The target was a SET domain-containing protein from Fusarium.

Target sequence: MAAAVSNAHNSLPQARPSSAGQSHSDLLKVVRSDQPFKSAAISLVSLPPGALFAKITEATHAPRATWTSFQTGRDEHMEFNSDIVFINHSCDPNLVVDTARMEVRVADDRHIARGDELTWFYPSAEWEMAQSFPCECGTERCLVAIRGSRYVEPEKLKGYFLNQHIHELMEEQ

Starting nanobody, numbered sequentially along the chain: QLQLVESGGGLVQAGGSMRLSCAASRNIRFFIVGWHRQAPGKQRELVAKIVLTLTYYADSVKGRFTISRDNTKNTVYLQMNSLKVEDTAVYYCAAMPPRTNVLYWGQGTQVTVSS

Structure prediction before any mutation:
Amino acid sequence: MAAAVSNAHNSLPQARPSSAGQSHSDLLKVVRSDQPFKSAAISLVSLPPGALFAKITEATHAPRATWTSFQTGRDEHMEFNSDIVFINHSCDPNLVVDTARMEVRVADDRHIARGDELTWFYPSAEWEMAQSFPCECGTERCLVAIRGSRYVEPEKLKGYFLNQHIHELMEEQ
Amino acid sequence: QLQLVESGGGLVQAGGSMRLSCAASRNIRFFIVGWHRQAPGKQRELVAKIVLTLTYYADSVKGRFTISRDNTKNTVYLQMNSLKVEDTAVYYCAAMPPRTNVLYWGQGTQVTVSS
């Protein structure tokens, strides 16, 4: 691969942040959870609020939502094609996924530290999820079931970063 | 809709080797994939699993079994060496897509280790 198609500002030889469908091994590690078939992404870096965590550079069009995709527009879905897929949902997240800018940033209300579990709020991009799942985040803000923003009372979405297509879909209701 | 089809089972003598395959109906590159087994009269137990490059093995099979996969064929393998009679079981492929709790199972393949 030629220089720096990846995701870091100025790729140096050590990291190929972009490498085709590859991991972000200098930013996160995937670990096994106590549950037999569950995993988590753990931060390898400390970053301040709002900082860029990773660029999403390997995404490809998906004709429909899949388990490894994210919604990028009203009717548009893309496959992540990276270990970003292992970043779990939380109703009290430390990251945002910004689909217009195709990047992952630290949430504005906190920093992340090395060793933190990385999470983002899936309804911030997903309007209707093909398959809902119970939320196990354990936080006071917990929505209990994660089904997409369509199924969340608008009042409970206040305070979250939401992608533009979610705002537009909410206005159409 | 994920279908998993195991193959490669059969009869083998103790000390022998066997490789199981699990073909998936779609791309499973980012899925957690693994093998479970169920011996007669026992509960199904996890044997091995893999996510990306991370592997796990049950203590009873460490050093003898190796899980691997070929993403171009959407296939997961279990290489079983130094087989023991105690390894006799129906072996099931299992897969879980990331960011869900949905676990998909194959129909199983019988492995019989004779002394």
């Amino acid at each position: 691969m030629a220089a720096a198609v990846s995701n870091a500002h100025n790729s140096l030889p050590q990291a190929r942040p972009s490498s085709a469908g590859q991991s972000h091994s200098d930013l996160l590690k995937v670990v096994r959870s106590d549950q037999p078939f569950k995993s988590a992404a753990i931060s390898l870096v400390s970053l301040p609020p709002g900082a860029l965590f990773a660029k999403i550079t390997e995404a490809t069009h998906a004709p429909r939502a899949t388990w490894t995709s994210f919604q990028t527009g009203r009717d548009e879905h893309m496959e992540f094609n990276s270990d970003i897929v292992f970043i779990n949902h939380s109703c009290d997240p430390n990251l945002v996924v910004d689909t217009a800018r195709m990047e992952v940033r630290v949430a504005d209300d906190r920093h992340i530290a090395r060793g933190d579990e990385l999470t983002w709020f899936y309804p911030s991009a997903e309007w209707e999820m093909a398959q809902s799942f119970p939320c196990e985040c354990g936080t006071e803000r917990c929505l209990v079931a994660i089904r997409g923003s369509r199924y969340v009372e608008p009042e409970k979405l206040k305070g979250y970063f939401l992608n533009q297509h979610i705002h537009e879909l909410m206005e159409e209701q | 809709q994920l279908q998993l089809v195991e193959s490669g089972g059969g009869l083998v003598q103790a000390g022998g080797s066997m490789r199981l395959s699990c073909a998936a109906s779609r791309n499973i590159r980012f899925f957690i994939v693994g093998w479970h087994r169920q011996a007669p009269g026992k509960q199904r137990e996890l044997v091995a699993k893999i996510v990306l490059t991370l592997t796990y093995y049950a203590d009873s099979v460490k050093g003898r079994f190796t899980i691997s996969r070929d993403n171009t064929k959407n296939t997961v393998y279990l290489q079983m060496n130094s087989l023991k009679v105690e390894d006799t079981a129906v072996y099931y492929c299992a897969a879980m897509p990331p960011r869900t709790n949905v676990l998909y199972w194959g129909q199983g393949t019988q492995v019989t280790v004779s002394s």

All structures and binding effects described here were computed, not measured.

The first mutant carried F30L in CDR1, and its predicted affinity decreased. F30 had rested against the target's N81, S82, V85 and F86. With leucine there, the binder could not be placed reliably, which suggested that this patch needed the broad face of the ring. The starting design remained the current lead.

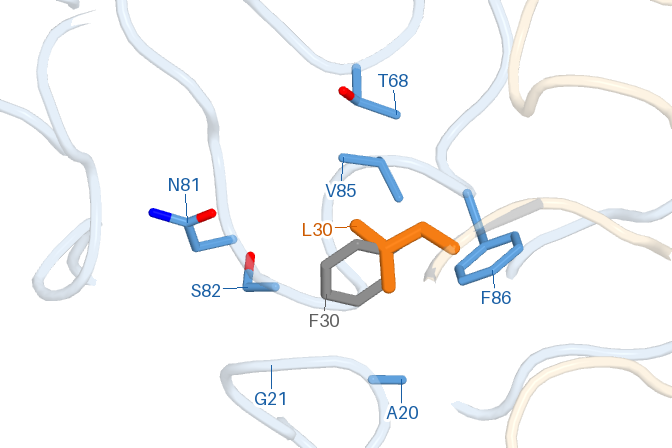
F30L near target N81, S82, V85 and F86, with the old side chain in gray, the new one in orange and target residues in blue. Dashes in these pictures mark polar contacts in a single prediction; some don't hold up in repeat predictions, and the text doesn't count them.

L103F, in CDR3, left computed binding about the same. Leucine and phenylalanine both lay against target F37, so the larger side chain found no new partner. Elsewhere, the backbone of binder T55 lost its hydrogen bond to target R32. The swap was not kept.

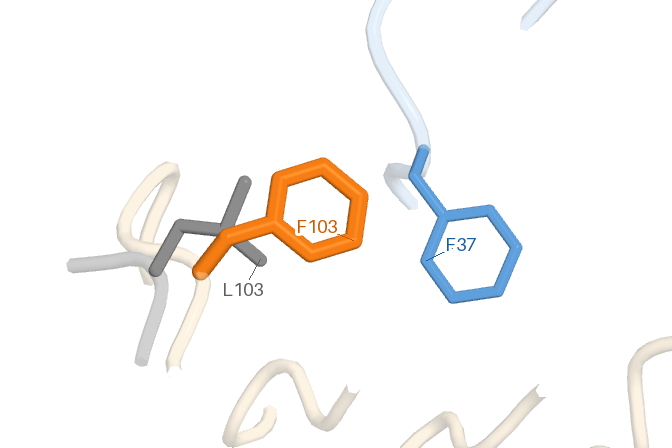
L103F beside target F37.

R99V, also in CDR3, had a strongly negative predicted effect. R99 had hydrogen-bonded to the backbone of target W67 and S69 while leaning on V85 and Y122. Valine has neither arginine's reach nor its side-chain hydrogen-bond donors, a likely reason why the mutant had no dependable binding pose.

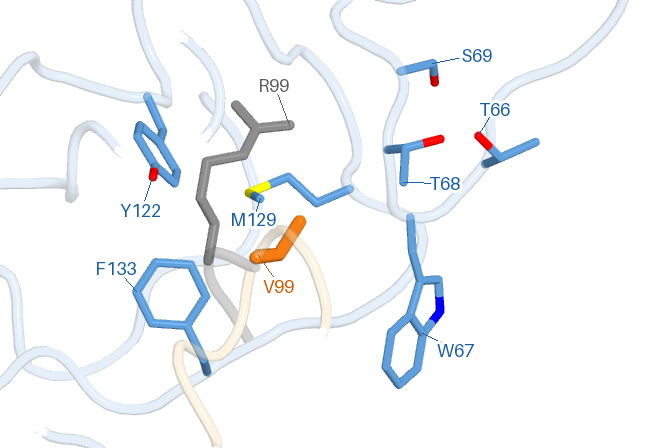
R99V with target W67, T68, S69 and Y122.

With R99I, computed binding also went far down. Isoleucine offered more hydrocarbon than valine, but the complex was again uncertain. Together, the two discarded swaps implied that a branched hydrophobic group could not stand in for a long side chain bonded to the target backbone.

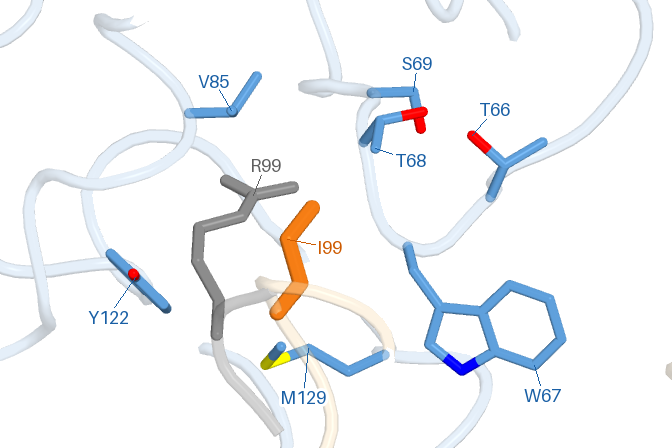
R99I laid onto the earlier design's pose, near target W67, S69, V85 and Y122.

The CDR2 swap L52F increased predicted affinity. L52 had touched target V30 and F86, and phenylalanine kept both while also reaching D83. That wider coverage may have outweighed the loss of binder V51's contact with target F86 and of the hydrogen bond from binder T55's backbone to target R32. This mutant became the current lead.

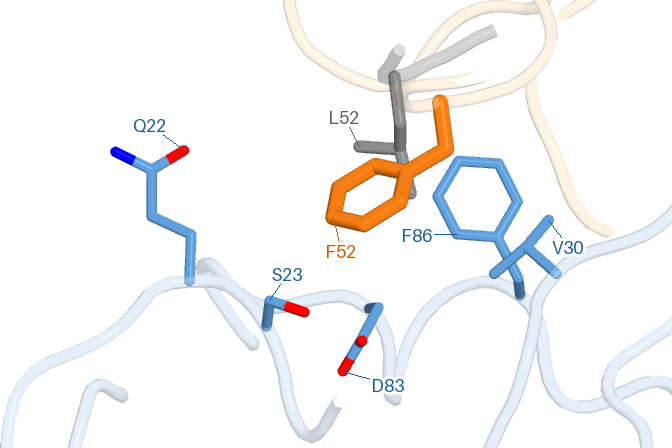
L52F among target V30, D83 and F86.

V51L, next door, was expected to give a much weaker binder. In the current lead, V51 only grazed target V30, V31 and S39. Leucine reached target F86, and binder F30 gained target T68, but binder F52 lost V30 and D83, and binder Y56 lost R32. The longer side chain seemed to make its contact by displacing its neighbors, and valine stayed.

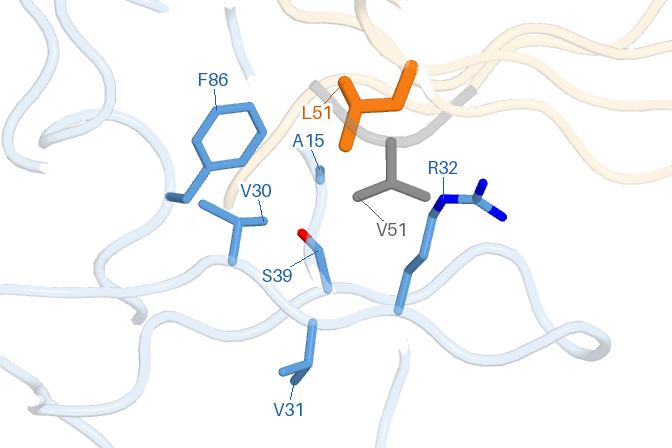
V51L with target V30, V31, R32, S39 and F86.

Predicted affinity decreased sharply with P97R in CDR3. P97 had sat against target W67, whereas the arginine mutant could not be positioned with confidence. Proline restricts the backbone, so the swap may have cost both a compact contact and the loop shape that presented binder P98 and R99. It was dropped.

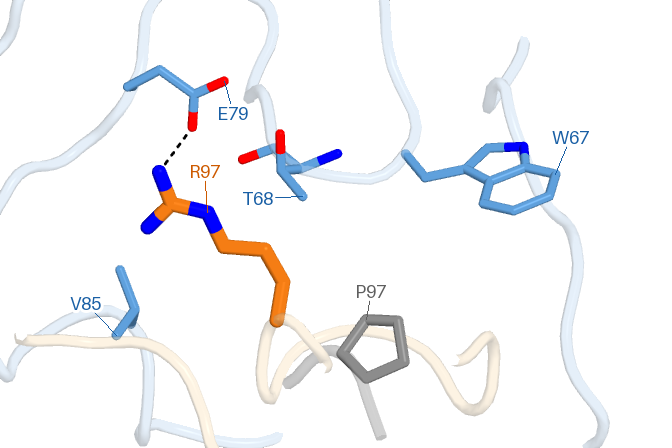
P97R near target W67, T68, E79 and V85.

The next mutant combined R29H in CDR1 with N101A in CDR3, and the predicted effect was negative. R29 had no steady partner in the current lead, while histidine hydrogen-bonded to the backbone of target S19. Alanine, however, gave up N101's packing and hydrogen bond with target K38, and binder K49 lost its bond to the backbone of target P36. The losses may have outweighed the gain, but neither swap could be blamed alone, and neither was kept.

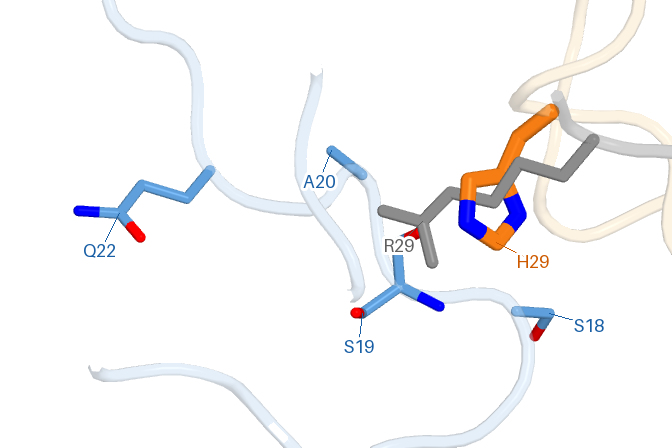
R29H near target S18, S19, A20 and Q22.

Computed binding went up when K49S in CDR2 was paired with Y104W in CDR3. K49 had touched target R32 and F37 and bonded to the backbone of P36, but it also held a positive charge close to that of R32. Serine kept only the F37 contact and presumably relieved the repulsion. W104 merely brushed target W67, where Y104 had made fuller contact, while binder V51 and L54 gained target F86 and V31, respectively. The credit could not be divided, and both swaps joined L52F in the current lead.

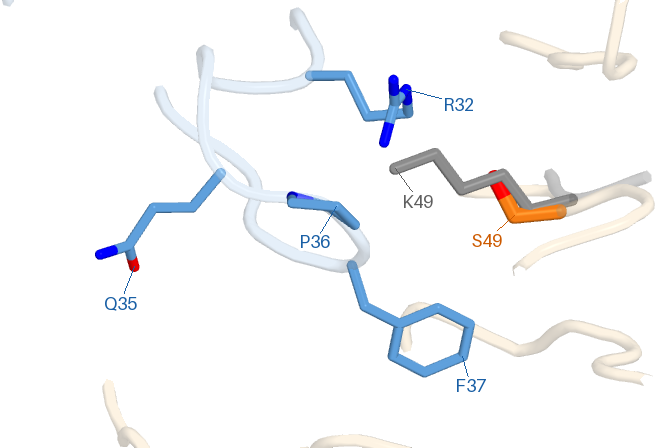
K49S beside target R32, P36 and F37.

Tried alone on this background, R29H decreased predicted affinity. Here R29 lay along target S19 and A20 and hydrogen-bonded to N81. Histidine touched A20 and bonded to its backbone but lost S19 and N81, and binder N101 lost a hydrogen bond to the backbone of target P134. Arginine's reach may have suited these target loops better, and it was retained.

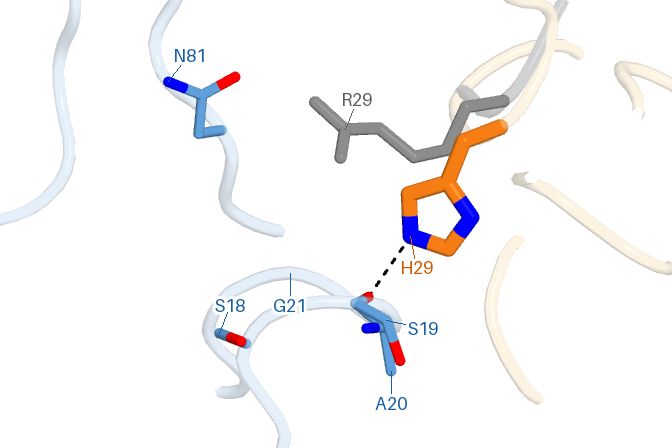
R29H with target S19, A20, G21 and N81.

S49V had a negative predicted effect. Serine had rested on target F37, whereas valine only skimmed P36 and F37. Binder L54 also lost target V31, and binder N101 lost its bond to the P134 backbone. Valine is uncharged too, so avoiding repulsion was apparently not enough, and serine's small size or polarity may have mattered. S49 stayed.

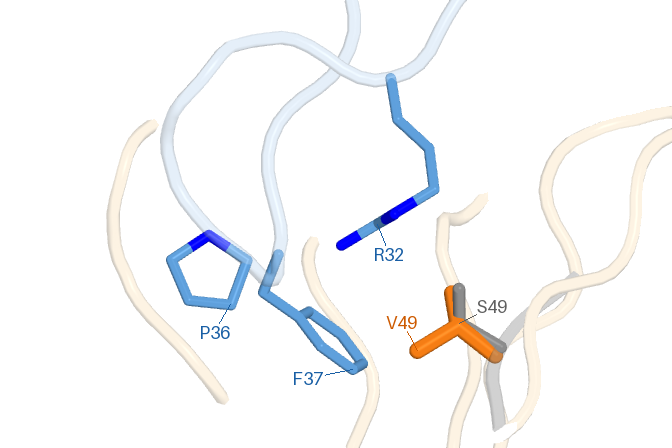
S49V near target R32, P36 and F37.

The CDR3 mutant M96A was expected to be a stronger binder. Alanine touched target F37, as methionine had, while binder S49 lost its F37 contact and binder N101 its bond to the backbone of target P134. These contacts did not explain the gain, though a smaller side chain may have eased crowding around F37. M96A was carried into the current lead.

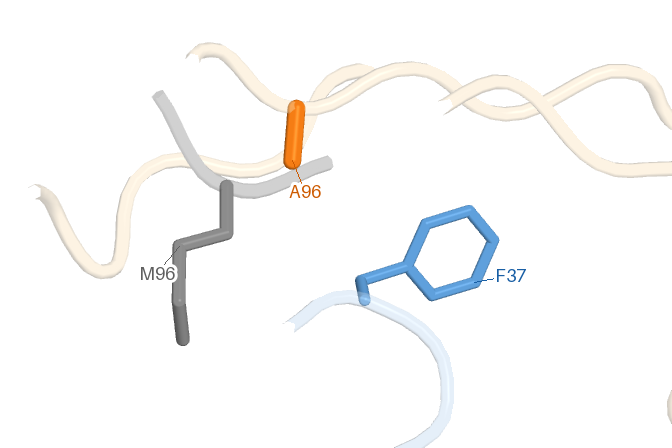
M96A beside target F37.

Predicted affinity was essentially unchanged by F52T. In the current lead, F52 met target S23, D83 and F86, whereas threonine met V30 and F86. Binder L46 gained target F37, and binder F31 lost target W67. Despite the earlier gain from L52F, a ring thus seemed dispensable on this background, and contact with F86 was common to every residue tried here. F52 was kept.

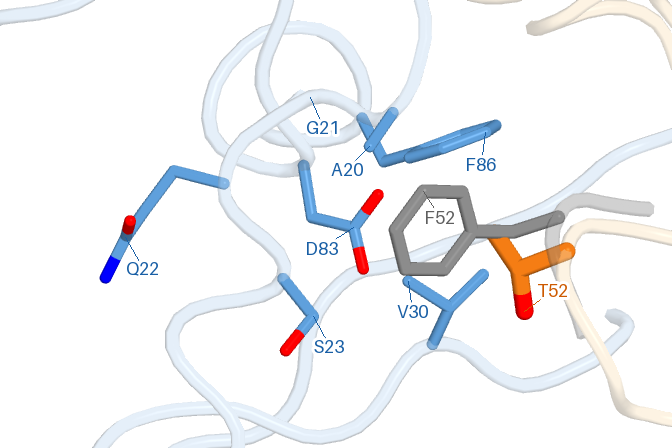
F52T among target S23, V30, D83 and F86.

A95F, in CDR3, was about neutral for computed binding. Both side chains made only glancing contact with target F37, suggesting that the added bulk lay largely outside the interface. Binder F52 and T100 picked up target V30 and F133, respectively, while binder L54 lost V31. The current lead did not change.

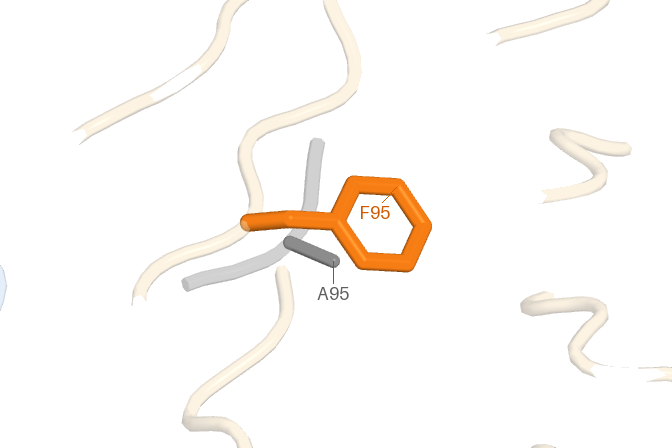
A95F, with no target residue close enough to be drawn.

P97M sent computed binding steeply down. Proline's contact with target W67 gave way to a complex with no trustworthy pose, and the swap was rejected. Neutral methionine fared like charged arginine, which pointed to the loss of proline's shape or rigidity more than to charge.

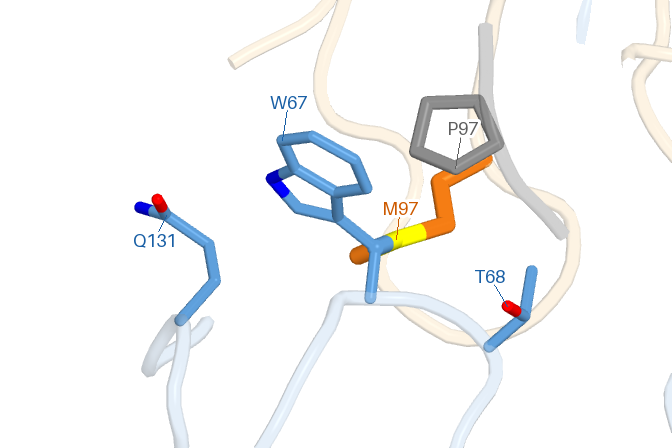
P97M near target W67, T68 and Q131.

The best design overall carried K49S, L52F, M96A and Y104W. Its interface was modelled with confidence, and it was expected to be a much stronger binder than the starting nanobody.

Final sequence: QLQLVESGGGLVQAGGSMRLSCAASRNIRFFIVGWHRQAPGKQRELVASIVFTLTYYADSVKGRFTISRDNTKNTVYLQMNSLKVEDTAVYYCAAAPPRTNVLWWGQGTQVTVSS

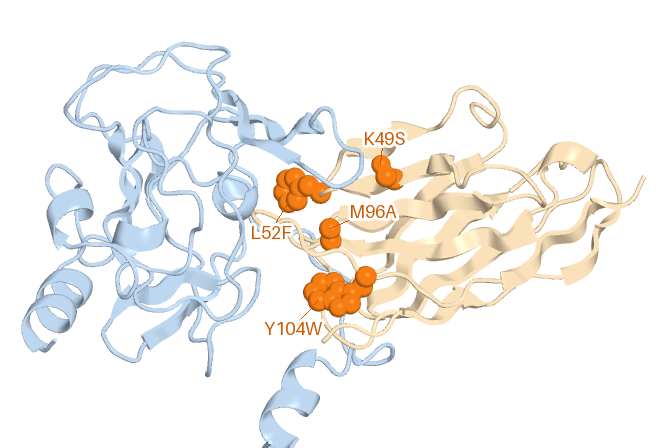
The whole final complex, with the target in pale blue, the binder in pale orange and the side chains changed by K49S, L52F, M96A and Y104W as orange spheres.

Against this target, the predictions favored a CDR3 with proline at 97 against target W67 and arginine at 99 bonded to the backbone of target W67 and S69. In CDR1, they preferred an aromatic F30 on the target's N81, S82, V85 and F86 patch, and a long, polar R29 within reach of N81. Target F86 was also covered by binder P98, a compact V51 and residue 52, where phenylalanine improved on leucine and threonine later did about as well as phenylalanine.

Around target F37, the predictions favored a small alanine at binder position 96 and accepted leucine or phenylalanine at 103. Near target R32, they leaned toward a small, neutral serine at binder position 49, although its advantage over lysine was seen only together with Y104W. They argued most strongly against replacing the binder's P97 with a long, flexible side chain, trading R99 for a branched hydrophobic one, or enlarging V51 to leucine.